Designing a minibinder for a Rhizobium TetR/AcrR family ligand-binding domain

This site mixes oily and charged chemistry. Leucines and phenylalanines lie among arginines, lysines and glutamates, spread across helices and loops, so a binder must cover hydrophobic side chains without stranding their charged neighbours.

Target sequence: MFRQAATSSADLSTAIGSLRGSCADRIRGLLLISYESTANDRKTRELLRLSLAEGTRFPEAVDFYHGKFIAPTLAALTALVEQGVKSGEFRQDAAAHAPDVLASSIFHVAVWRLMFAGRKPIDGKAIVEAHIDLVMSGLVQRSGRRY

Starting binder, 92 residues: SSSSEDEERVRLSKRKLRLLFPLLYIVLKDGDSETDRELMELLVRLAVREGASVGMSPEEIYRIMREKFGGSEEDIEIMREVIRRYREKLRS

Folding the sequences together gives this model.
Amino acid sequence: MFRQAATSSADLSTAIGSLRGSCADRIRGLLLISYESTANDRKTRELLRLSLAEGTRFPEAVDFYHGKFIAPTLAALTALVEQGVKSGEFRQDAAAHAPDVLASSIFHVAVWRLMFAGRKPIDGKAIVEAHIDLVMSGLVQRSGRRY
Amino acid sequence: SSSSEDEERVRLSKRKLRLLFPLLYIVLKDGDSETDRELMELLVRLAVREGASVGMSPEEIYRIMREKFGGSEEDIEIMREVIRRYREKLRS
């Protein structure tokens, strides 16, 4: 019998729908939720392992991973970047058509943990913070910056 | 030949089962969300399908999960219910 988790047990789509604030705030929250649902979750990492190693033999597993984790994250990123560009919160040239790039560090952390199985530890918190910083630097106009 | 194709099919199903059982164990042990329940149900359906092609009954799946992977009685009961529903669907 499944128990309600103390943290981060909500369906990814539901958790995304609960995000509030500016587009930047919501993108930050979206990335955090996506990390907790995928790279920081053993069950989901092992589903990714199955999908990578044997995806052609388990198309149902690949489709499950995509539909539950990849598609909602990329769709939400696309929508939030577009909203932020339209409202002026983000730079006009923001990478709205490259949501895969904006989310890519999540996949990196998941694969790293699968490949090394703890033999080369990764500081997930530090990477998430750096990931968010890089994404925000790429989206938000910075005053005083020069070439 | 048909015999060669049958041998390949059995080999493929055994390979799939060896990959499915560890993941099913992890989901049964650690699962606590609606998404985790949906994943468990998918993995059970896949295990029953592949088990059937190698002569493995649902009873053998229960035994493997309990004995080799240490599944709790509560988690095994959830799996038993999912398999019952799947088998009813196949009969209809």
């Amino acid at each position: 019998m499944f128990r309600q988790a103390a943290t981060s047990s909500a369906d990814l789509s539901t958790a995304i729908g609960s995000l509030r604030g500016s587009c930047a705030d919501r993108i930050r929250g979206l990335l955090l939720i996506s990390y907790e649902s995928t790279a920081n979750d053993r069950k989901t990492r092992e589903l990714l392992r199955l999908s990578l190693a044997e995806g052609t033999r388990f198309p149902e597993a690949v489709d499950f991973y995509h539909g539950k984790f990849i598609a909602p994250t990329l769709a939400a990123l696309t929508a939030l970047v577009e909203q932020g560009v339209k409202s002026g919160e983000f730079r006009q040239d923001a990478a709205a058509h490259a949501p895969d790039v904006l989310a890519s560090s999540i996949f990196h952390v998941a694969v790293w943990r699968l490949m090394f199985a703890g033999r080369k530890p990764i500081d997930g918190k530090a990477i998430v913070e750096a990931h968010i910083d890089l994404v925000m630097s790429g989206l938000v106009q910075r005053s005083g910056r020069r070439y | 030949s048909s015999s060669s194709e049958d041998e390949e099919r059995v080999r493929l199903s055994k390979r799939k089962l060896r990959l499915l059982f560890p993941l099913l164990y992890i989901v049964l042990k650690d699962g606590d969300s609606e998404t985790d329940r949906e994943l468990m149900e998918l993995l059970v359906r896949l295990a029953v399908r592949e088990g059937a092609s190698v002569g493995m009954s649902p009873e053998e799946i229960y035994r493997i999960m309990r004995e080799k992977f240490g599944g709790s009685e509560e988690d095994i009961e959830i799996m038993r219910e999912v398999i019952r529903r799947y088998r009813e669907k196949l009969r209809s």

All structures here are model-generated, and binding effects are predicted from them, not measured. The binder starts with its first two helices against the target. Each candidate edits the binder and is compared with the best design so far, initially this starting sequence.

Problem. What happens with tryptophan in place of loop residue Asp32 and tyrosine in place of Ile78 in helix 4?

Solution. Predicted affinity is about the same, and neither edit is kept. Trp32 turns glancing contacts into packing on target Arg3, Gln4 and Ala5, with a backbone hydrogen bond to Ala5, while Tyr78 settles against target Phe2. Binder Ser33 and Met40 lose contacts, however, which may cancel the gains.

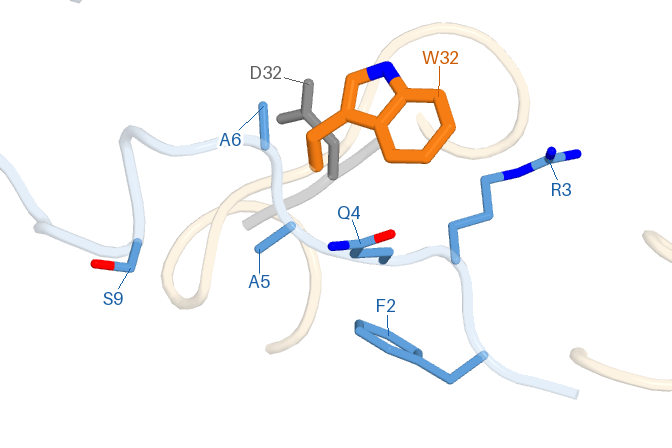
Tryptophan in place of Asp32 near target Arg3, Gln4 and Ala5, with the old side chain gray, the new one orange and target residues blue. Only one of the repeated predictions is pictured each time, with dashes for its possible hydrogen bonds; only those that persist from model to model count as bonds in the text.

Problem. How does the binder fare with leucine in place of Val27 in helix 1 and glutamate in place of Leu39 in helix 2?

Solution. Predicted affinity is far lower. Leu27 rests on target Lys43, which valine only grazes. Glu39 meets target Leu47 and Phe64 as leucine does, but puts a charge against oily surfaces. That is the likelier cause, though the edits are not separated.

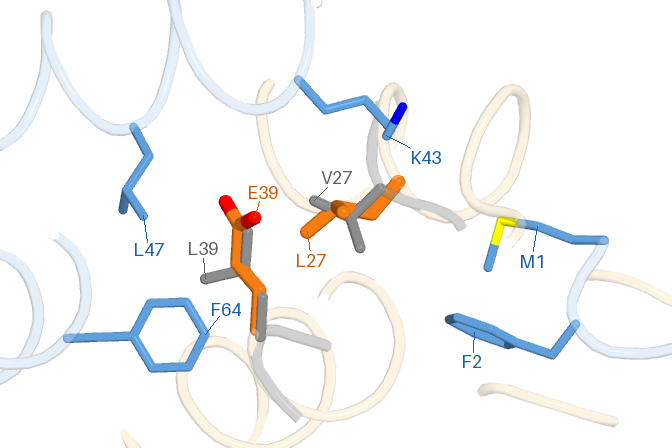
Leucine in place of Val27 and glutamate in place of Leu39, with target Lys43, Leu47 and Phe64.

Problem. What follows from glutamine in place of Leu20 in helix 1 and valine in place of Ile78?

Solution. The pair is predicted to impair binding. Gln20 still lies against target Phe58, but a polar amide probably suits that ring less than leucine does. Val78 also gives up a faint contact with target Phe2, so either edit could contribute.

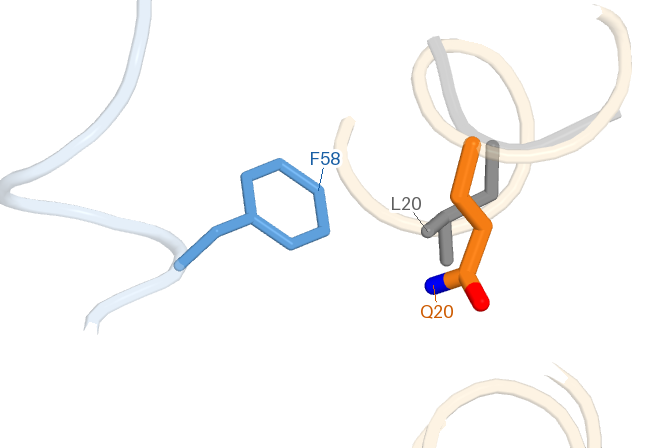
Glutamine in place of Leu20, beside target Phe58.

Problem. What is the effect of alanine in place of loop residue Gly31 and lysine in place of Glu38 in helix 2?

Solution. Predicted binding hardly changes, and the edits are dropped. Position 31 remains marginal. Lys38 keeps the contact with target Phe64 but trades a salt bridge to target Lys68 for a nearby like charge, suggesting that this bridge is dispensable.

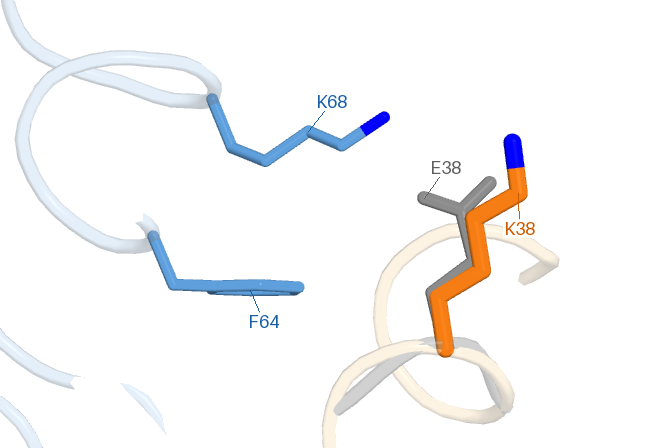
Lysine in place of Glu38, with target Phe64 and Lys68.

Problem. What about tyrosine in place of Glu38, alone?

Solution. This edit is predicted to impair binding. Tyr38 stays on target Phe64 without the Lys68 bridge, and binder Ser33 leaves target Ser9. Since the lysine candidate also lacks the bridge, the ring's bulk may be the better explanation.

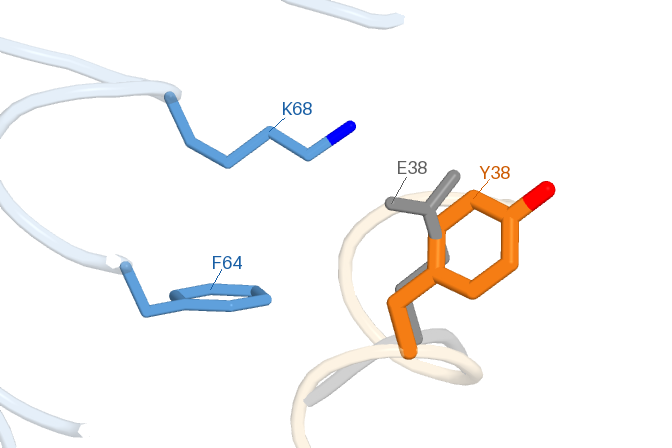
Tyrosine in place of Glu38, with target Phe64 and Lys68.

Problem. How does lysine in place of Met40 in helix 2 affect the interface?

Solution. Predicted affinity is lower. Methionine lies against target Phe2, whereas lysine finds no lasting contact. A flexible hydrophobic side chain apparently serves this ring better than a charged one, which favors water.

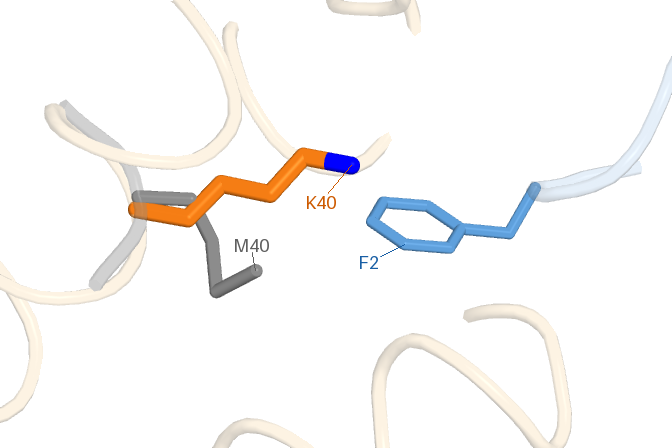
Lysine in place of Met40, near target Phe2.

Problem. What results from asparagine in place of Leu23 in helix 1 and histidine in place of Glu38?

Solution. Predicted affinity falls sharply, and the complex can no longer be modelled reliably, leaving the new contacts unknown. Leu23 normally sits against target Glu46 and Leu47, and a short polar residue plausibly fills that space poorly. His38 may share the responsibility.

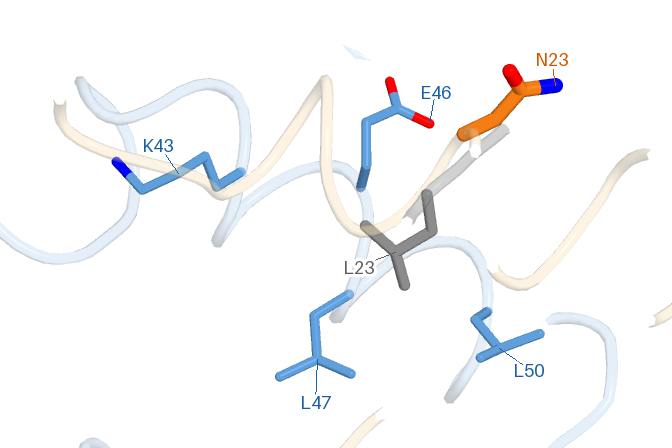
Asparagine in place of Leu23, laid onto the earlier design's pose, with target Lys43, Glu46, Leu47 and Leu50.

Problem. What does arginine in place of Leu12 in helix 1 do?

Solution. It is predicted to improve binding, and this candidate becomes the best design so far. Like leucine, Arg12 lies against target Arg57, although it brings a like charge close. Binder Arg15 gains packing on target Glu54, which may help, but the contacts do not clearly explain the improvement.

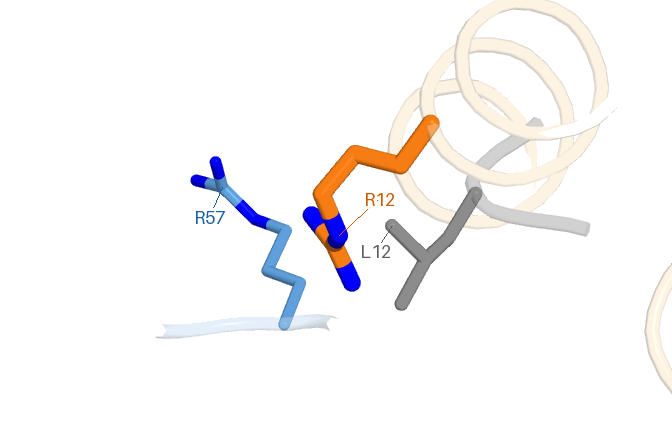
Arginine in place of Leu12, beside target Arg57.

Problem. With Arg12 carried forward, what comes of asparagine in place of Asp32?

Solution. Predicted affinity stays level, so aspartate remains. In this background both residues hydrogen-bond to target Ser8 and Ser9, with asparagine reaching Ser9 backbone to backbone. The negative charge seems unnecessary here.

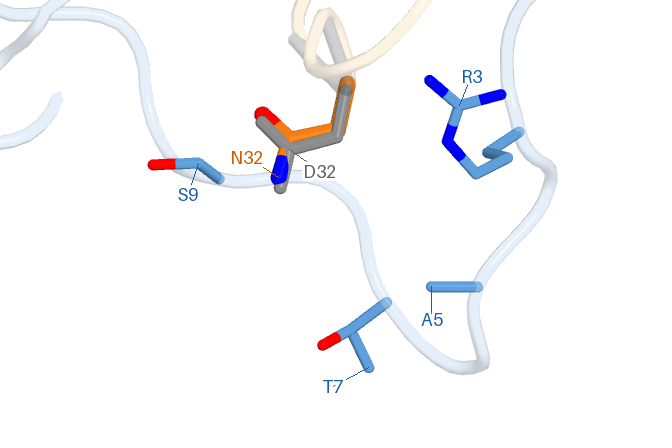
Asparagine in place of Asp32, with target Arg3, Ala5, Thr7 and Ser9.

Problem. How does the design respond to glutamine in place of both Arg49 in helix 2 and Glu74 in helix 4?

Solution. There is little change in predicted binding, and neither edit stays. Position 49 loses its salt bridge to target Glu60, but binder Arg45 forms one instead, perhaps compensating. Gln74 moves from brushing target Arg3 to resting on it.

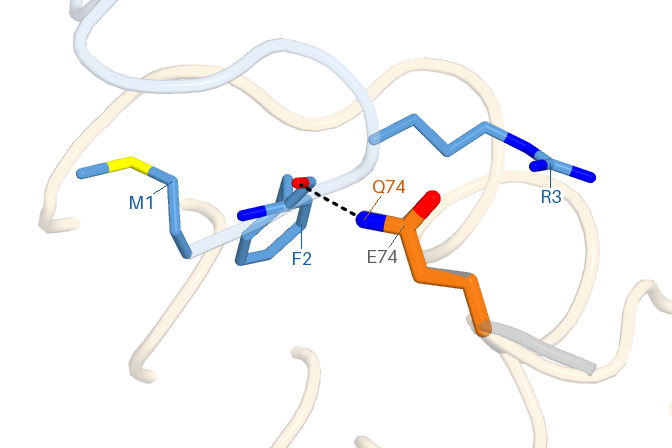
Glutamine in place of Glu74, with target Met1, Phe2 and Arg3.

Problem. What happens with lysine in place of Arg15 in helix 1?

Solution. Predicted affinity is essentially unchanged, and arginine stays. Lysine loses the packing and salt bridge with target Glu54, but also escapes the like charge of target Arg57. These effects may balance.

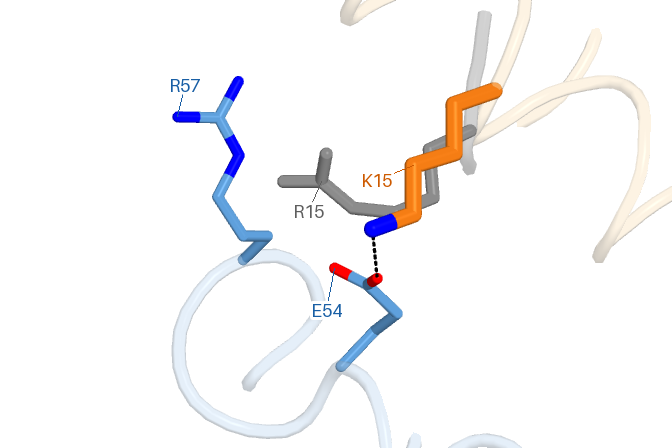
Lysine in place of Arg15, with target Glu54 and Arg57.

Problem. What is the effect of histidine in place of Pro22 and glutamate in place of Asp30, both in helix 1?

Solution. Predicted affinity is higher, and both edits enter the best design so far. Asp30 rests only on target Lys43 in the preceding model, while the longer Glu30 also lies against target Arg42 and forms a salt bridge with it. His22 grazes target Glu46, and removing proline may steady the helix. Elsewhere, binder Glu50 gains a bridge to target Arg57. Neither edit can be credited alone.

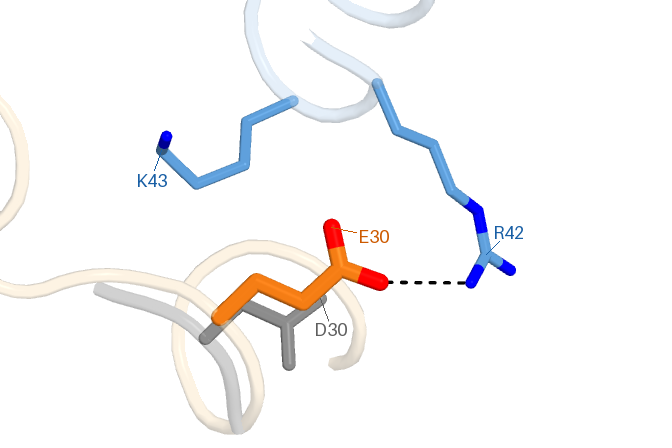
Glutamate in place of Asp30, with target Arg42 and Lys43.

Problem. What follows from isoleucine in place of His22?

Solution. The edit is predicted to impair binding, so histidine stays. Isoleucine loses the light contact with target Glu46, and binder Glu41 and Ile78 leave target Phe2. A polar side chain may suit the neighbouring glutamate better, though so faint a contact is an incomplete explanation.

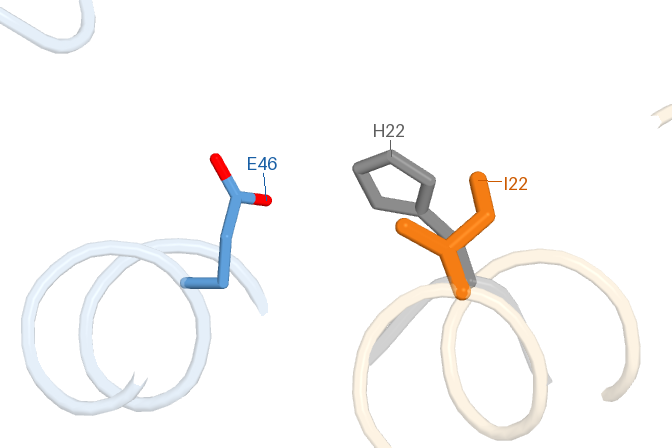
Isoleucine in place of His22, near target Glu46.

Problem. How does the binder fare with valine in place of Met40 and alanine in place of Val82 in helix 4?

Solution. Predicted affinity drops. Val40 still meets target Phe2, but binder Glu41 and Ile78 lose it. Position 82 has no stable target contact either way. The smaller side chains may loosen the binder surface around Phe2, though their separate effects are unknown.

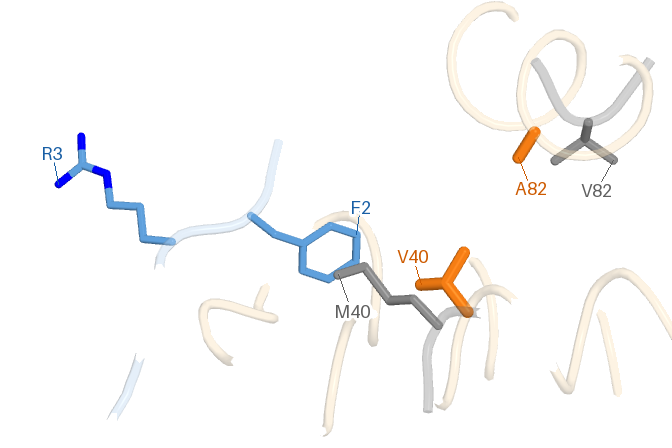
Valine in place of Met40 and alanine in place of Val82, with target Phe2 and Arg3.

Problem. What results from methionine in place of Leu28 in helix 1 and tyrosine in place of loop residue Ser33?

Solution. Together they are predicted to impair binding severely. Leu28 brushes target Arg3, and Ser33 brushes target Ala5, Ser9 and Asp11, but neither replacement holds a contact. Binder Thr35 also loses target Phe64 and Lys68, and Met40 loses target Phe2, suggesting a disturbance that spreads into helix 2.

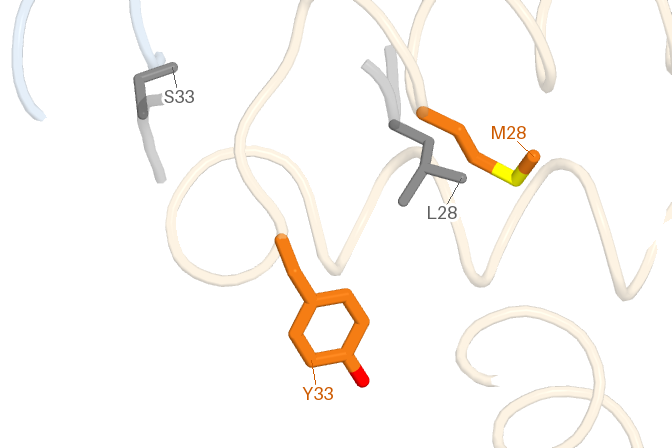
Methionine in place of Leu28 and tyrosine in place of Ser33, with the old binder laid onto the new pose and no target residue close enough to draw.

Problem. What about alanine in place of Lys16 in helix 1 and aspartate in place of Glu34 in helix 2?

Solution. Predicted binding is much the same, and both edits are set aside. Ala16 loses target Arg57 but retains target Glu54 and Phe58, so a long side chain seems optional. Asp34 brings its charge near target Asp11, with no evident net cost.

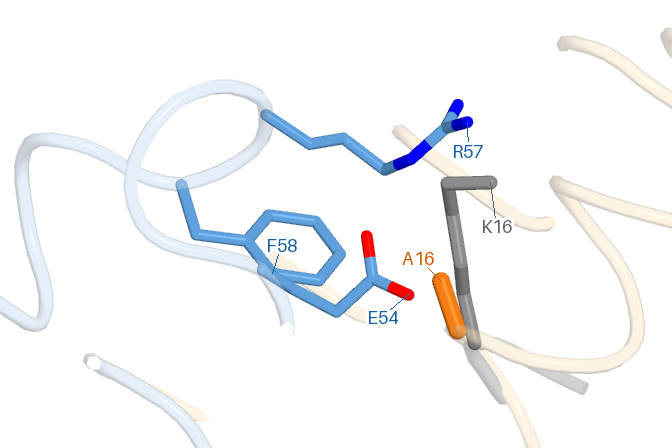
Alanine in place of Lys16, with target Glu54, Arg57 and Phe58.

Problem. What does histidine in place of Glu34 do?

Solution. Predicted affinity holds steady, and glutamate stays. Either residue only skims target Asp11, consistent with a tolerant position at the interface's edge.

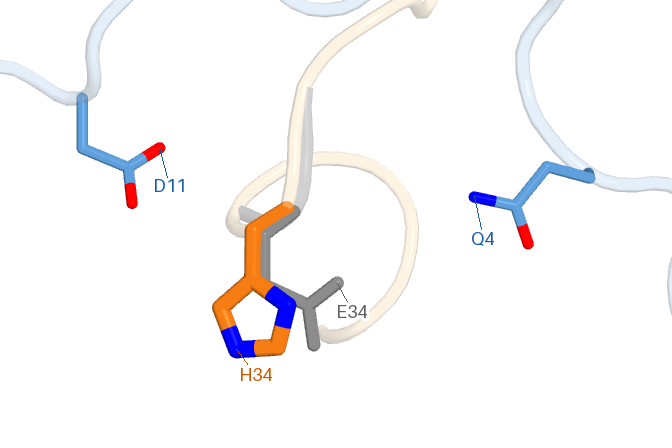
Histidine in place of Glu34, with target Gln4 and Asp11.

The overall best design carries arginine in place of Leu12, histidine in place of Pro22 and glutamate in place of Asp30. Its interface is modelled with confidence, and its predicted affinity is far higher than that of the start.

Final sequence: SSSSEDEERVRRSKRKLRLLFHLLYIVLKEGDSETDRELMELLVRLAVREGASVGMSPEEIYRIMREKFGGSEEDIEIMREVIRRYREKLRS

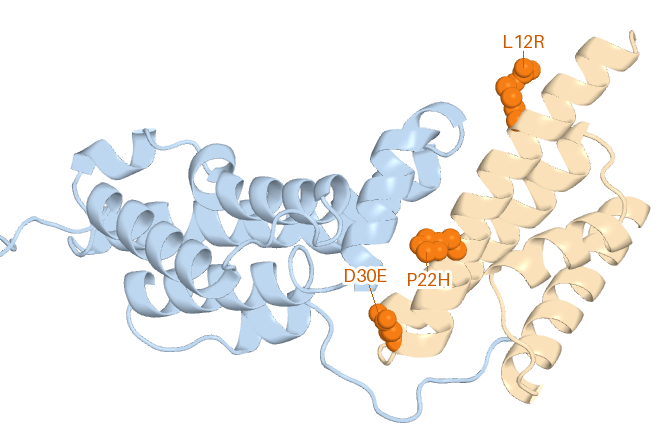
The final complex, with the target pale blue, the binder pale orange and side chains that differ from the start as orange spheres.

For this target, the predictions favor hydrophobic side chains at the heart of the interface: binder Leu20 on target Leu50 and Phe58, Leu23 on target Leu47, Leu39 on target Leu47 and Phe64, and Met40 on target Phe2. Every candidate putting a polar or charged residue at these positions has lower predicted affinity, although only Met40 is edited alone.

Around that core, the predictions favor binder Glu30 facing target Arg42, together with histidine at 22, and arginine over leucine at 12. Binder Asp36 and Glu50 also pair with target Lys43 and Arg57 in the final model, but are untested. The salt bridges from binder positions 15, 38 and 49 appear less essential, and positions 32 and 34 tolerate varied side chains. The predictions argue against tyrosine at 38, isoleucine at 22, valine at 40 combined with alanine at 82, and especially methionine at 28 combined with tyrosine at 33.